The target was the TusB protein of Escherichia coli O157:H7.

Target sequence: MLHTLHRSPWLTDFAALLRLLSEGDELLLLQDGVTAAVDGNRYLESLRNAPIKVYALNEDLIARGLTGQISNDIIPIDYTDFVRLTVKHSGQMAW

Starting antibody Fv, with each chain numbered sequentially: VH: QITLKESGPTLVKPTQTLTLTCTFSGFSLSTIGIEVSWIRQPPGKALEWLASILLDDPKDNNPSLKSRLTVTKDTSKNQVVLTMTNMDPVDTATYYCARTDYLDLYFGYFDVWGQGTLVTVSS VL: DIQMTQSPSSLSTSVGDRVTITCRASQGIYDDLAWYQQKPGKAPKLLIYAASNLQSGVASRFSGSGSGTDFTFTISSLQPEDVATYFCQQGIRSPWTFGQGTKLEIK

Computed backbone of the complex, before any changes:
């Protein structure tokens, strides 16, 4: 399952997102959701304890001036890598 | 049996355009999860990924070379074509095409390679 | 771009010895690391994917481990046919990047 976060994590039921994560799921941060990638925030700490990979769309980071503030645990990717993630997973869930 | 084979000129002059063809069998580019990539290796140096072509022709090019690279496909001929403009002697390398299959929950791995073709750029 | 650095750059050892090669990524890549074998004049051959998974048809003496930034490739008992250059490669995001290689020889 590919999970996508489109909104800032404080505007989303983040606890429900964490409960629905399964082994082999991945999370992509898009739009305002890329704010969850900022180093030192409490939402990121919860994700570090889950056995999942976390990506952020680089174009959305650039648009928000966040590229220098991102945790080293988050993988910035481009649109083509986003397409690759959608091919890799059979289903998607938006948050 | 999955195979890939590179073909094209082995000698080009500086400033010329290189065109290489990857001919493959045993799989289709129309299959979801299949990607073909071009990778080069200068003599005695590390492999360098150049470009990839995905289903329905999104392409991904190495950013350091992106203005010089074009990748296209001909599904009816089982071919992928690399075009690289403004060749320079530093582009002398063995050029490979290689396949990735995403359906096994991993991407960016090249599970089948062509034999490679050496391209020399010299006056 | 994610840089991949291998150590050592070359290694000479005896048949039957345990061989260890390391690879370090410039940033975390989770477990998305592959190991390749390349013999002179030939294309690379995929040995290990996702840090620790053996590709089909690869001998069980080859293994890999690690996650994050530090990865290890091991040959449990070196055989004469294992003379080659070994490369790591990160598969987490484009551009796909390779280590500079470790040349393995037998004394």
């Amino acid at each position: 399952m590919l999970h996508t976060l489109h909104r800032s994590p404080w505007l989303t039921d983040f606890a429900a997102l964490l409960r629905l994560l399964s082994e082999g799921d991945e999370l992509l941060l898009l739009q305002d959701g890329v704010t969850a990638a900022v180093d030192g925030n409490r939402y990121l700490e919860s994700l570090r304890n889950a056995p999942i990979k976390v990506y952020a769309l680089n174009e959305d980071l650039i648009a928000r001036g966040l590229t220098g503030q991102i945790s080293n645990d988050i993988i910035p990717i481009d649109y083509t890598d986003f397409v690759r993630l959608t091919v890799k997973h059979s289903g998607q869930m938006a948050w | 049996q999955i195979t890939l084979k590179e073909s094209g000129p082995t000698l080009v002059k500086p400033t010329q355009t290189l065109t290489l063809t990857c001919t493959f069998s045993g799989f289709s580019l129309s299959t979801i999860g299949i990607e073909v990539s071009w990778i080069r290796q200068p003599p005695g140096k590390a492999l360098e990924w150049l470009a990839s072509i995905l289903l329905d022709d999104p392409k991904d090019n190495n950013p350091s070379l992106k203005s010089r690279l074009t990748v296209t496909k001909d599904t009816s001929k089982n071919q992928v074509v690399l075009t690289m403009t403004n060749m320079d002697p530093v582009d002398t390398a063995t050029y490979y095409c290689a396949r990735t299959d995403y359906l096994d929950l991993y991407f960016g791995y090249f599970d089948v390679w062509g034999q490679g073709t050496l391209v020399t750029v010299s006056s | 771009d994610i840089q991949m650095t291998q150590s050592p750059s070359s290694l000479s050892t005896s048949v039957g010895d345990r061989v260890t090669i390391t690879c370090r990524a410039s940033q975390g890549i989770y477990d998305d690391l592959a190991w390749y074998q390349q013999k002179p004049g030939k294309a690379p051959k995929l040995l290990i994917y996702a840090a620790s998974n053996l590709q089909s048809g690869v001998a069980s003496r080859f293994s890999g481990s690690g996650s994050g930034t530090d990865f290890t490739f091991t040959i449990s008992s070196l055989q004469p046919e294992d003379v080659a250059t070994y490369f790591c490669q990160q598969g987490i995001r484009s551009p796909w990047t390779f280590g500079q290689g470790t040349k393995l020889e037998i004394k």

All structures and changes in binding described here were computed, not measured.

## Step 1: heavy 106

The first replacement was lysine in place of heavy Tyr106, a CDR-H3 residue that only grazed the target's Lys88. What it produced was tighter predicted binding, and this became the current lead. Lys106 hydrogen-bonded to Lys88 through its own backbone, so the benefit may have come from how the loop sat more than from the added charge.

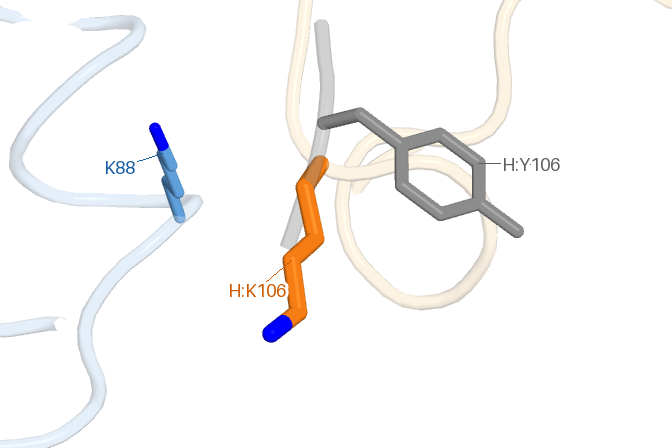
Lysine (orange) in place of heavy Tyr106 (gray), with target Lys88 (blue). Dashes in these pictures mark polar contacts in a single prediction; the text follows the consensus of the predictions, so the two can differ.

## Step 2: heavy 60 and 107

Threonine went in place of heavy Asp60 in CDR-H2, and aspartate in place of heavy Phe107 in CDR-H3. Asp60 had touched the target's Thr80 and formed a salt bridge with Arg84, but sat near the like charges of Asp78 and Asp81. Phe107 had rested against Arg84.

Predicted binding with the pair improved, and both were carried forward. Thr60 made no lasting contact, while Asp107 formed salt bridges with target Lys53 and Lys88, despite nearby Glu26. Heavy Ser52 also gained a hydrogen bond to Arg84. Better charge matching at either site could explain the gain.

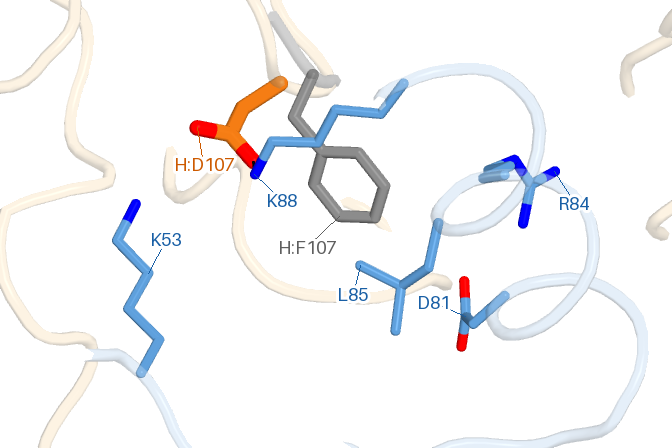
Aspartate in place of heavy Phe107, with target Lys53, Arg84 and Lys88.

## Step 3: heavy 60 and 106

Aspartate went back in place of heavy Thr60, which had no steady partner, along with glutamine in place of heavy Lys106, whose backbone bonded to target Lys88. Computed affinity held about level, and the lead was unchanged.

Gln106 kept the backbone bond, and Asp60 regained both its salt bridge to target Arg84 and its acidic neighbours. This hinted that Asp107 mattered more in step 2, though the paired replacements left that unproven.

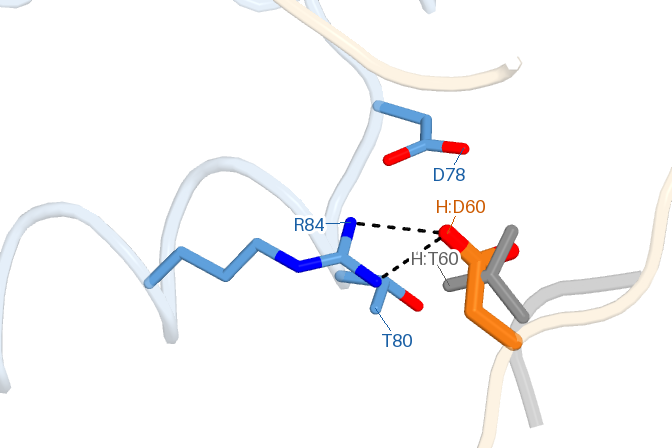
Aspartate in place of heavy Thr60, with target Asp78, Thr80 and Arg84.

## Step 4: heavy 60

This step tried tyrosine alone in place of the unengaged heavy Thr60. Binding dropped slightly, per the model. Tyr60 reached target Thr80, but heavy Glu35, Ser52 and Leu54 all lost contact with target Arg84. The ring probably disturbed a little more than it contributed.

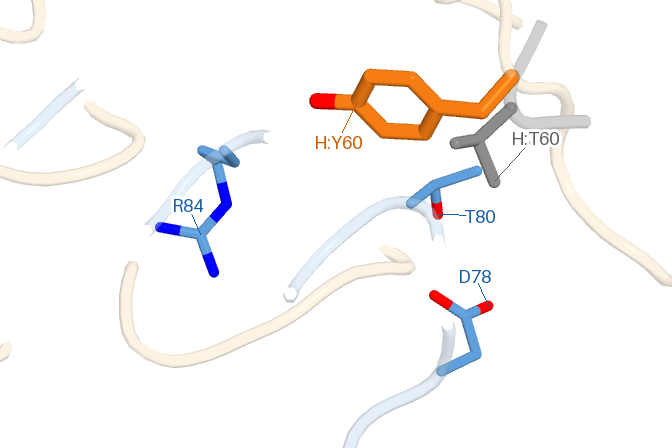
Tyrosine in place of heavy Thr60, with target Asp78, Thr80 and Arg84.

## Step 5: heavy 59 and light 93

Threonine went in place of heavy Lys59, which brushed target Thr80, and isoleucine in place of light Arg93 in CDR-L3. Arg93 had lain along the target's Ile75, Pro76 and Ile77, hydrogen-bonding to the Pro76 backbone.

Per the model, the pair probably impaired recognition. Ile93 touched target Ile75 and Asp81 but had no side-chain donor for that bond, and Thr59 only skimmed Arg84. Losing arginine's reach was a plausible cause, although neither replacement was tested alone.

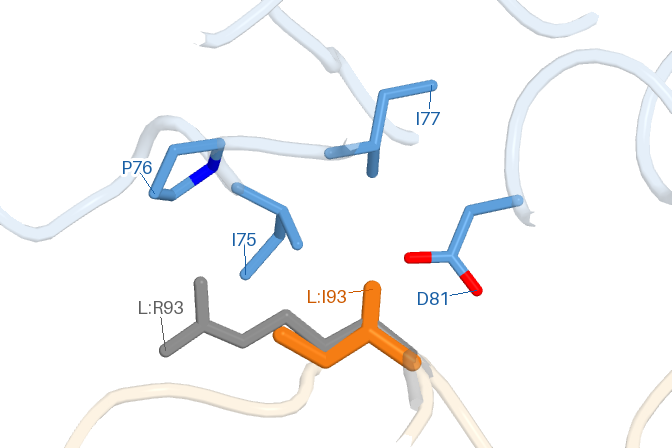
Isoleucine in place of light Arg93, with target Ile75, Pro76, Ile77 and Asp81.

## Step 6: light 30, phenylalanine

Next came phenylalanine in place of light Tyr30 in CDR-L1. The tyrosine had packed against target Lys53 and Ile75 and hydrogen-bonded to the backbones of Val54 and Asp73. Versus the current lead, the variant was predicted to bind far worse.

Phe30 kept the packing but made neither bond, and light Ser94 lost its backbone bond to target Asp81. Since phenylalanine lacks only the hydroxyl, that group probably helped position the light chain.

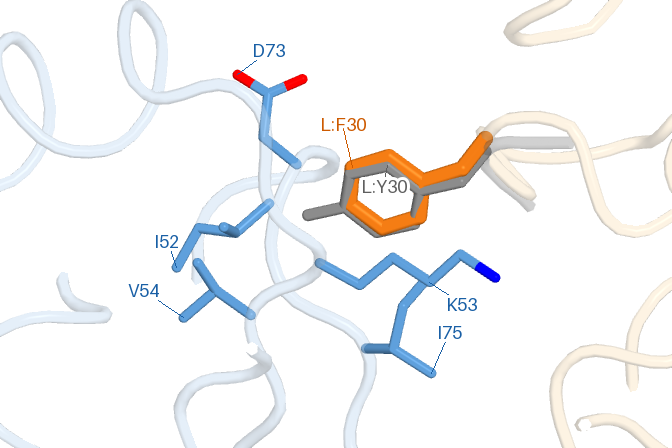
Phenylalanine in place of light Tyr30, with target Lys53, Val54, Asp73 and Ile75.

## Step 7: light 30, tryptophan

Tryptophan in place of light Tyr30 put a larger ring where the hydroxyl had met target Val54 and Asp73. What it produced was much weaker modelled binding. Trp30 lay against target Pro51, Ile52 and Lys53 with neither backbone bond, and light Asp31 lost its salt bridge to Lys53. Indole can donate a hydrogen bond, but its geometry apparently suited this site poorly.

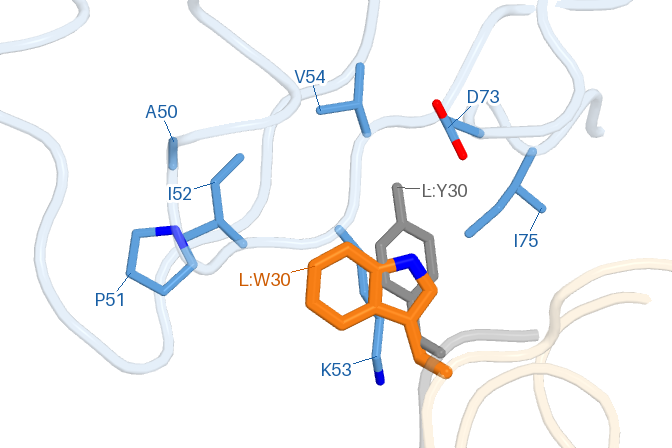
Tryptophan in place of light Tyr30, with target Pro51, Ile52, Lys53, Val54 and Asp73.

## Step 8: light 96

Phenylalanine went in place of light Trp96, a CDR-L3 residue lying against target Arg84. Predicted binding roughly held, and the lead kept its tryptophan. Phe96 packed against the same arginine, suggesting that a smaller aromatic face was enough.

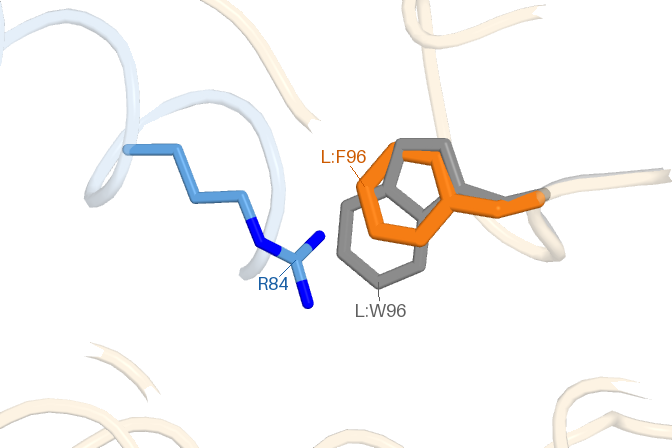
Phenylalanine in place of light Trp96, with target Arg84.

## Step 9: heavy 60 and light 30

Tryptophan went in place of both heavy Thr60, which had no stable contact, and light Tyr30, which bonded to the target backbone at Val54 and Asp73. As a result, predicted affinity decreased.

Trp60 found no steady partner. Trp30 reached the Asp73 backbone but not Val54, while heavy Glu35, Ser52 and Tyr102 lost their bonds to target Arg84. The bond to Asp73 may be why the drop was milder than in step 7.

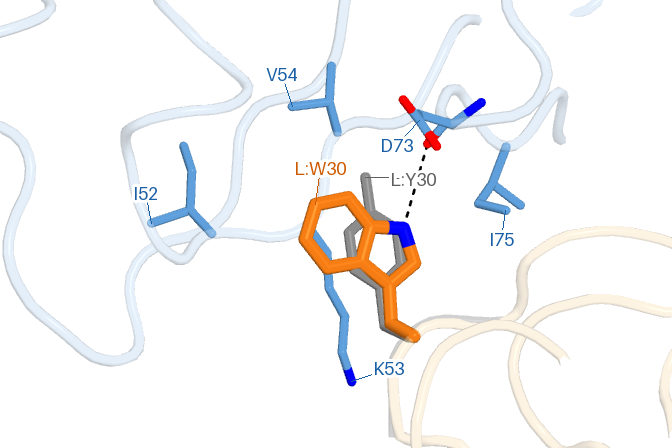
Tryptophan in place of light Tyr30, with target Lys53, Val54, Asp73 and Ile75.

## Step 10: light 30, valine

This step tried valine in place of light Tyr30, whose ring lay on target Lys53 and Ile75. Binding fell sharply, per the model. Val30 touched only Lys53, and the heavy chain lost polar contacts with target Arg84. Valine was probably too short for the site, and its side chain could not hydrogen-bond.

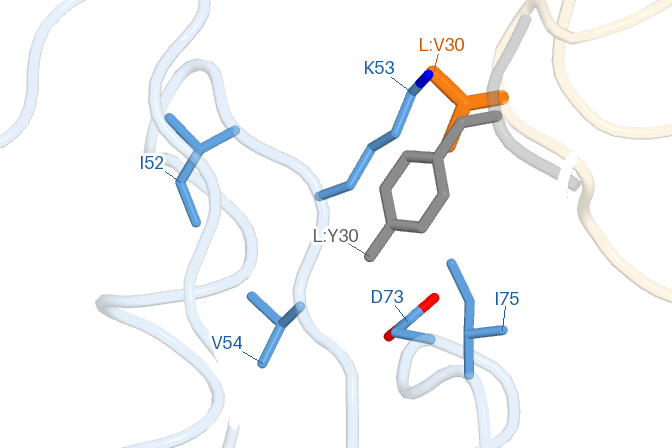
Valine in place of light Tyr30, with target Lys53, Val54, Asp73 and Ile75.

## Step 11: light 30, leucine

Leucine went in place of light Tyr30, at the same site between target Lys53 and Ile75. Per the model, it probably impaired recognition severely. Leu30 reached both residues but, like phenylalanine, made no bonds to the target backbone. Hydrophobic packing alone appeared insufficient.

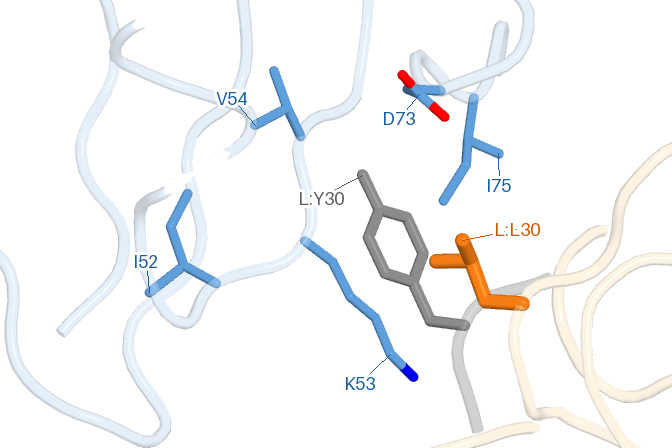
Leucine in place of light Tyr30, with target Lys53, Val54, Asp73 and Ile75.

## Step 12: heavy 107 and light 30

Glycine went in place of heavy Asp107, the partner of target Lys53 and Lys88, and tryptophan in place of light Tyr30, the partner of the Val54 and Asp73 backbones. Versus the current lead, the pair was expected to bind worse.

Gly107 made no steady contact, and Trp30 sat against target Pro51, Ile52 and Lys53. Heavy Lys106 engaged Lys88 more closely, but the contacts did not clearly explain why the loss was smaller than with Trp30 alone.

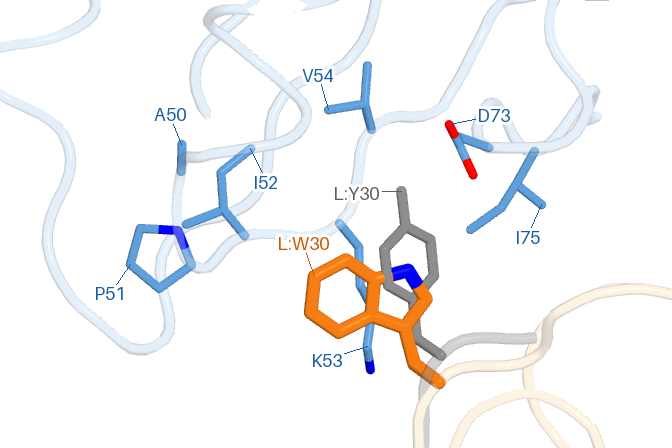
Tryptophan in place of light Tyr30, with target Pro51, Ile52, Lys53 and Ile75.

## Step 13: heavy 60 and light 96

Tyrosine went in place of heavy Thr60, which lacked a regular partner, and of light Trp96, which leaned on target Arg84. What they produced was weaker computed binding.

Tyr96 kept the packing and added a hydrogen bond to Arg84. Tyr60 made no lasting contact, and light Arg93 came off target Ile75. Since Tyr60 alone had been slightly unfavorable, the loss could not be assigned simply to Tyr96.

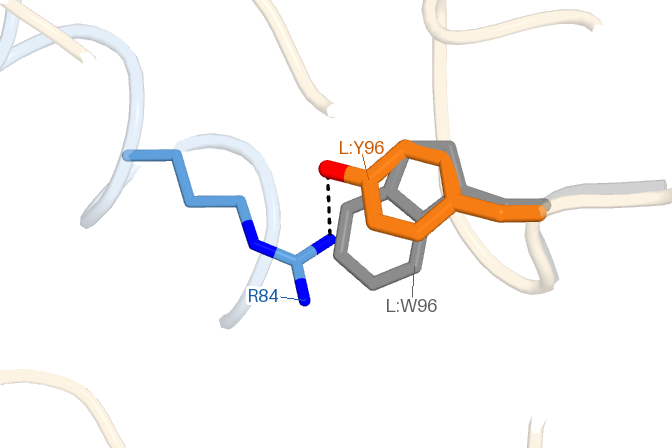
Tyrosine in place of light Trp96, with target Arg84.

## Step 14: light 94

Histidine went in place of light Ser94 in CDR-L3, which hydrogen-bonded to target Asp81 and Arg84. Modelled binding stayed about the same, and serine remained in the lead.

His94 kept the backbone and side-chain bonds to Asp81 and also packed against it. Arg84 lost its contacts with heavy Glu35, Ser52 and Leu54 but gained heavy Asp107 and the light Ile92 backbone, so the changes may have cancelled out.

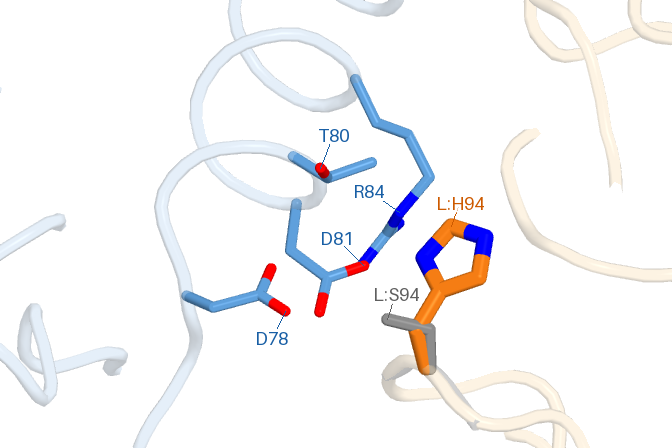
Histidine in place of light Ser94, with target Asp78, Thr80, Asp81 and Arg84.

## Step 15: light 92

Leucine went in place of light Ile92, which sat against target Tyr55 and Ile75 from CDR-L3. As a result, predicted affinity decreased greatly. Leu92 kept Ile75 but traded Tyr55 for Lys53. Its backbone bonded to target Arg84, which lost heavy Glu35, Ser52 and Leu54. The two side chains are isomers, so the fit probably depended on where they branch.

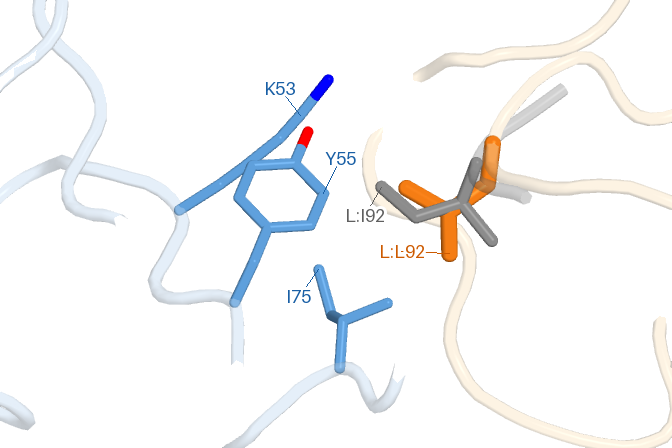
Leucine in place of light Ile92, with target Lys53, Tyr55 and Ile75.

## Step 16: heavy 58 and 103

This step tried valine in place of heavy Pro58 in CDR-H2 and arginine in place of heavy Leu103 in CDR-H3. Pro58 had no consistent contact, and Leu103 only grazed target Val87 and Lys88. Binding rose, per the model, and both replacements joined the lead.

Val58 settled against target Thr80 and Val83, while Arg103 found no steady partner. Heavy Thr60 gained a hydrogen bond to Thr80, and heavy Tyr102 reached Lys88. Closer packing on the target helix was a likely reason, but an indirect contribution from Arg103 could not be excluded.

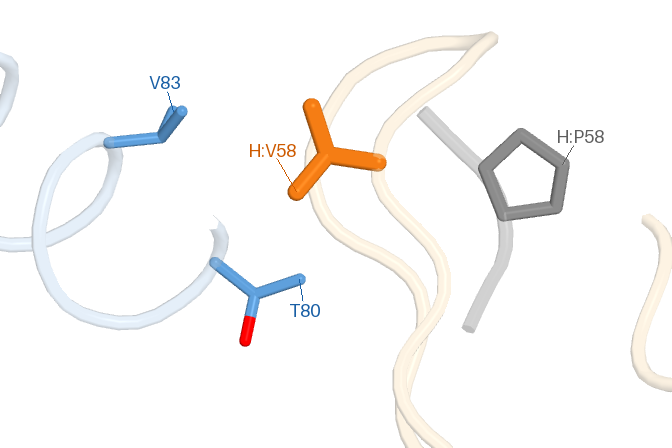
Valine in place of heavy Pro58, with target Thr80 and Val83 and the old binder laid onto the new pose.

## The best design and what TusB favored

The step 16 design was the best overall, with far better predicted binding than the start. It carried heavy Val58, Thr60, Arg103, Lys106 and Asp107, with the light chain unchanged.

Final sequence: VH: QITLKESGPTLVKPTQTLTLTCTFSGFSLSTIGIEVSWIRQPPGKALEWLASILLDDVKTNNPSLKSRLTVTKDTSKNQVVLTMTNMDPVDTATYYCARTDYRDLKDGYFDVWGQGTLVTVSS VL: DIQMTQSPSSLSTSVGDRVTITCRASQGIYDDLAWYQQKPGKAPKLLIYAASNLQSGVASRFSGSGSGTDFTFTISSLQPEDVATYFCQQGIRSPWTFGQGTKLEIK

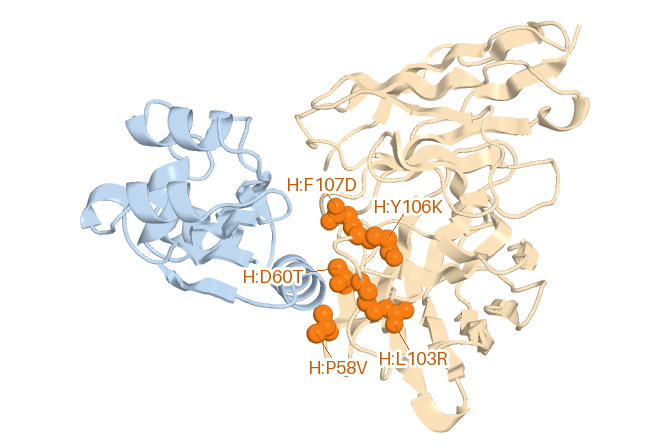
The whole final complex, with the target pale blue, the binder pale orange and side chains that differ from the start as orange spheres.

Against the target's strands, the predictions favored a precise light-chain fit: tyrosine at 30 for its ring and its bonds to the Val54 and Asp73 backbones, isoleucine at 92 against Tyr55 and Ile75, and probably arginine at 93 along Pro76. Light 94 accepted serine or histidine as a partner for target Asp81, and light 96 accepted tryptophan or phenylalanine against Arg84.

The favored design met the target's basic residues with acids: light Asp31 and Asp32 at Lys53, heavy Asp107 between Lys53 and Lys88, and heavy Glu35 at Arg84, supported by heavy Leu54 and Tyr102. Near target Thr80, it had a compact hydrophobic residue at heavy 58 and a small hydroxyl-bearing one at heavy 60.

The predictions argued most strongly against replacing light Tyr30 or Ile92, even with close relatives, and more mildly against a bulky ring at heavy 60.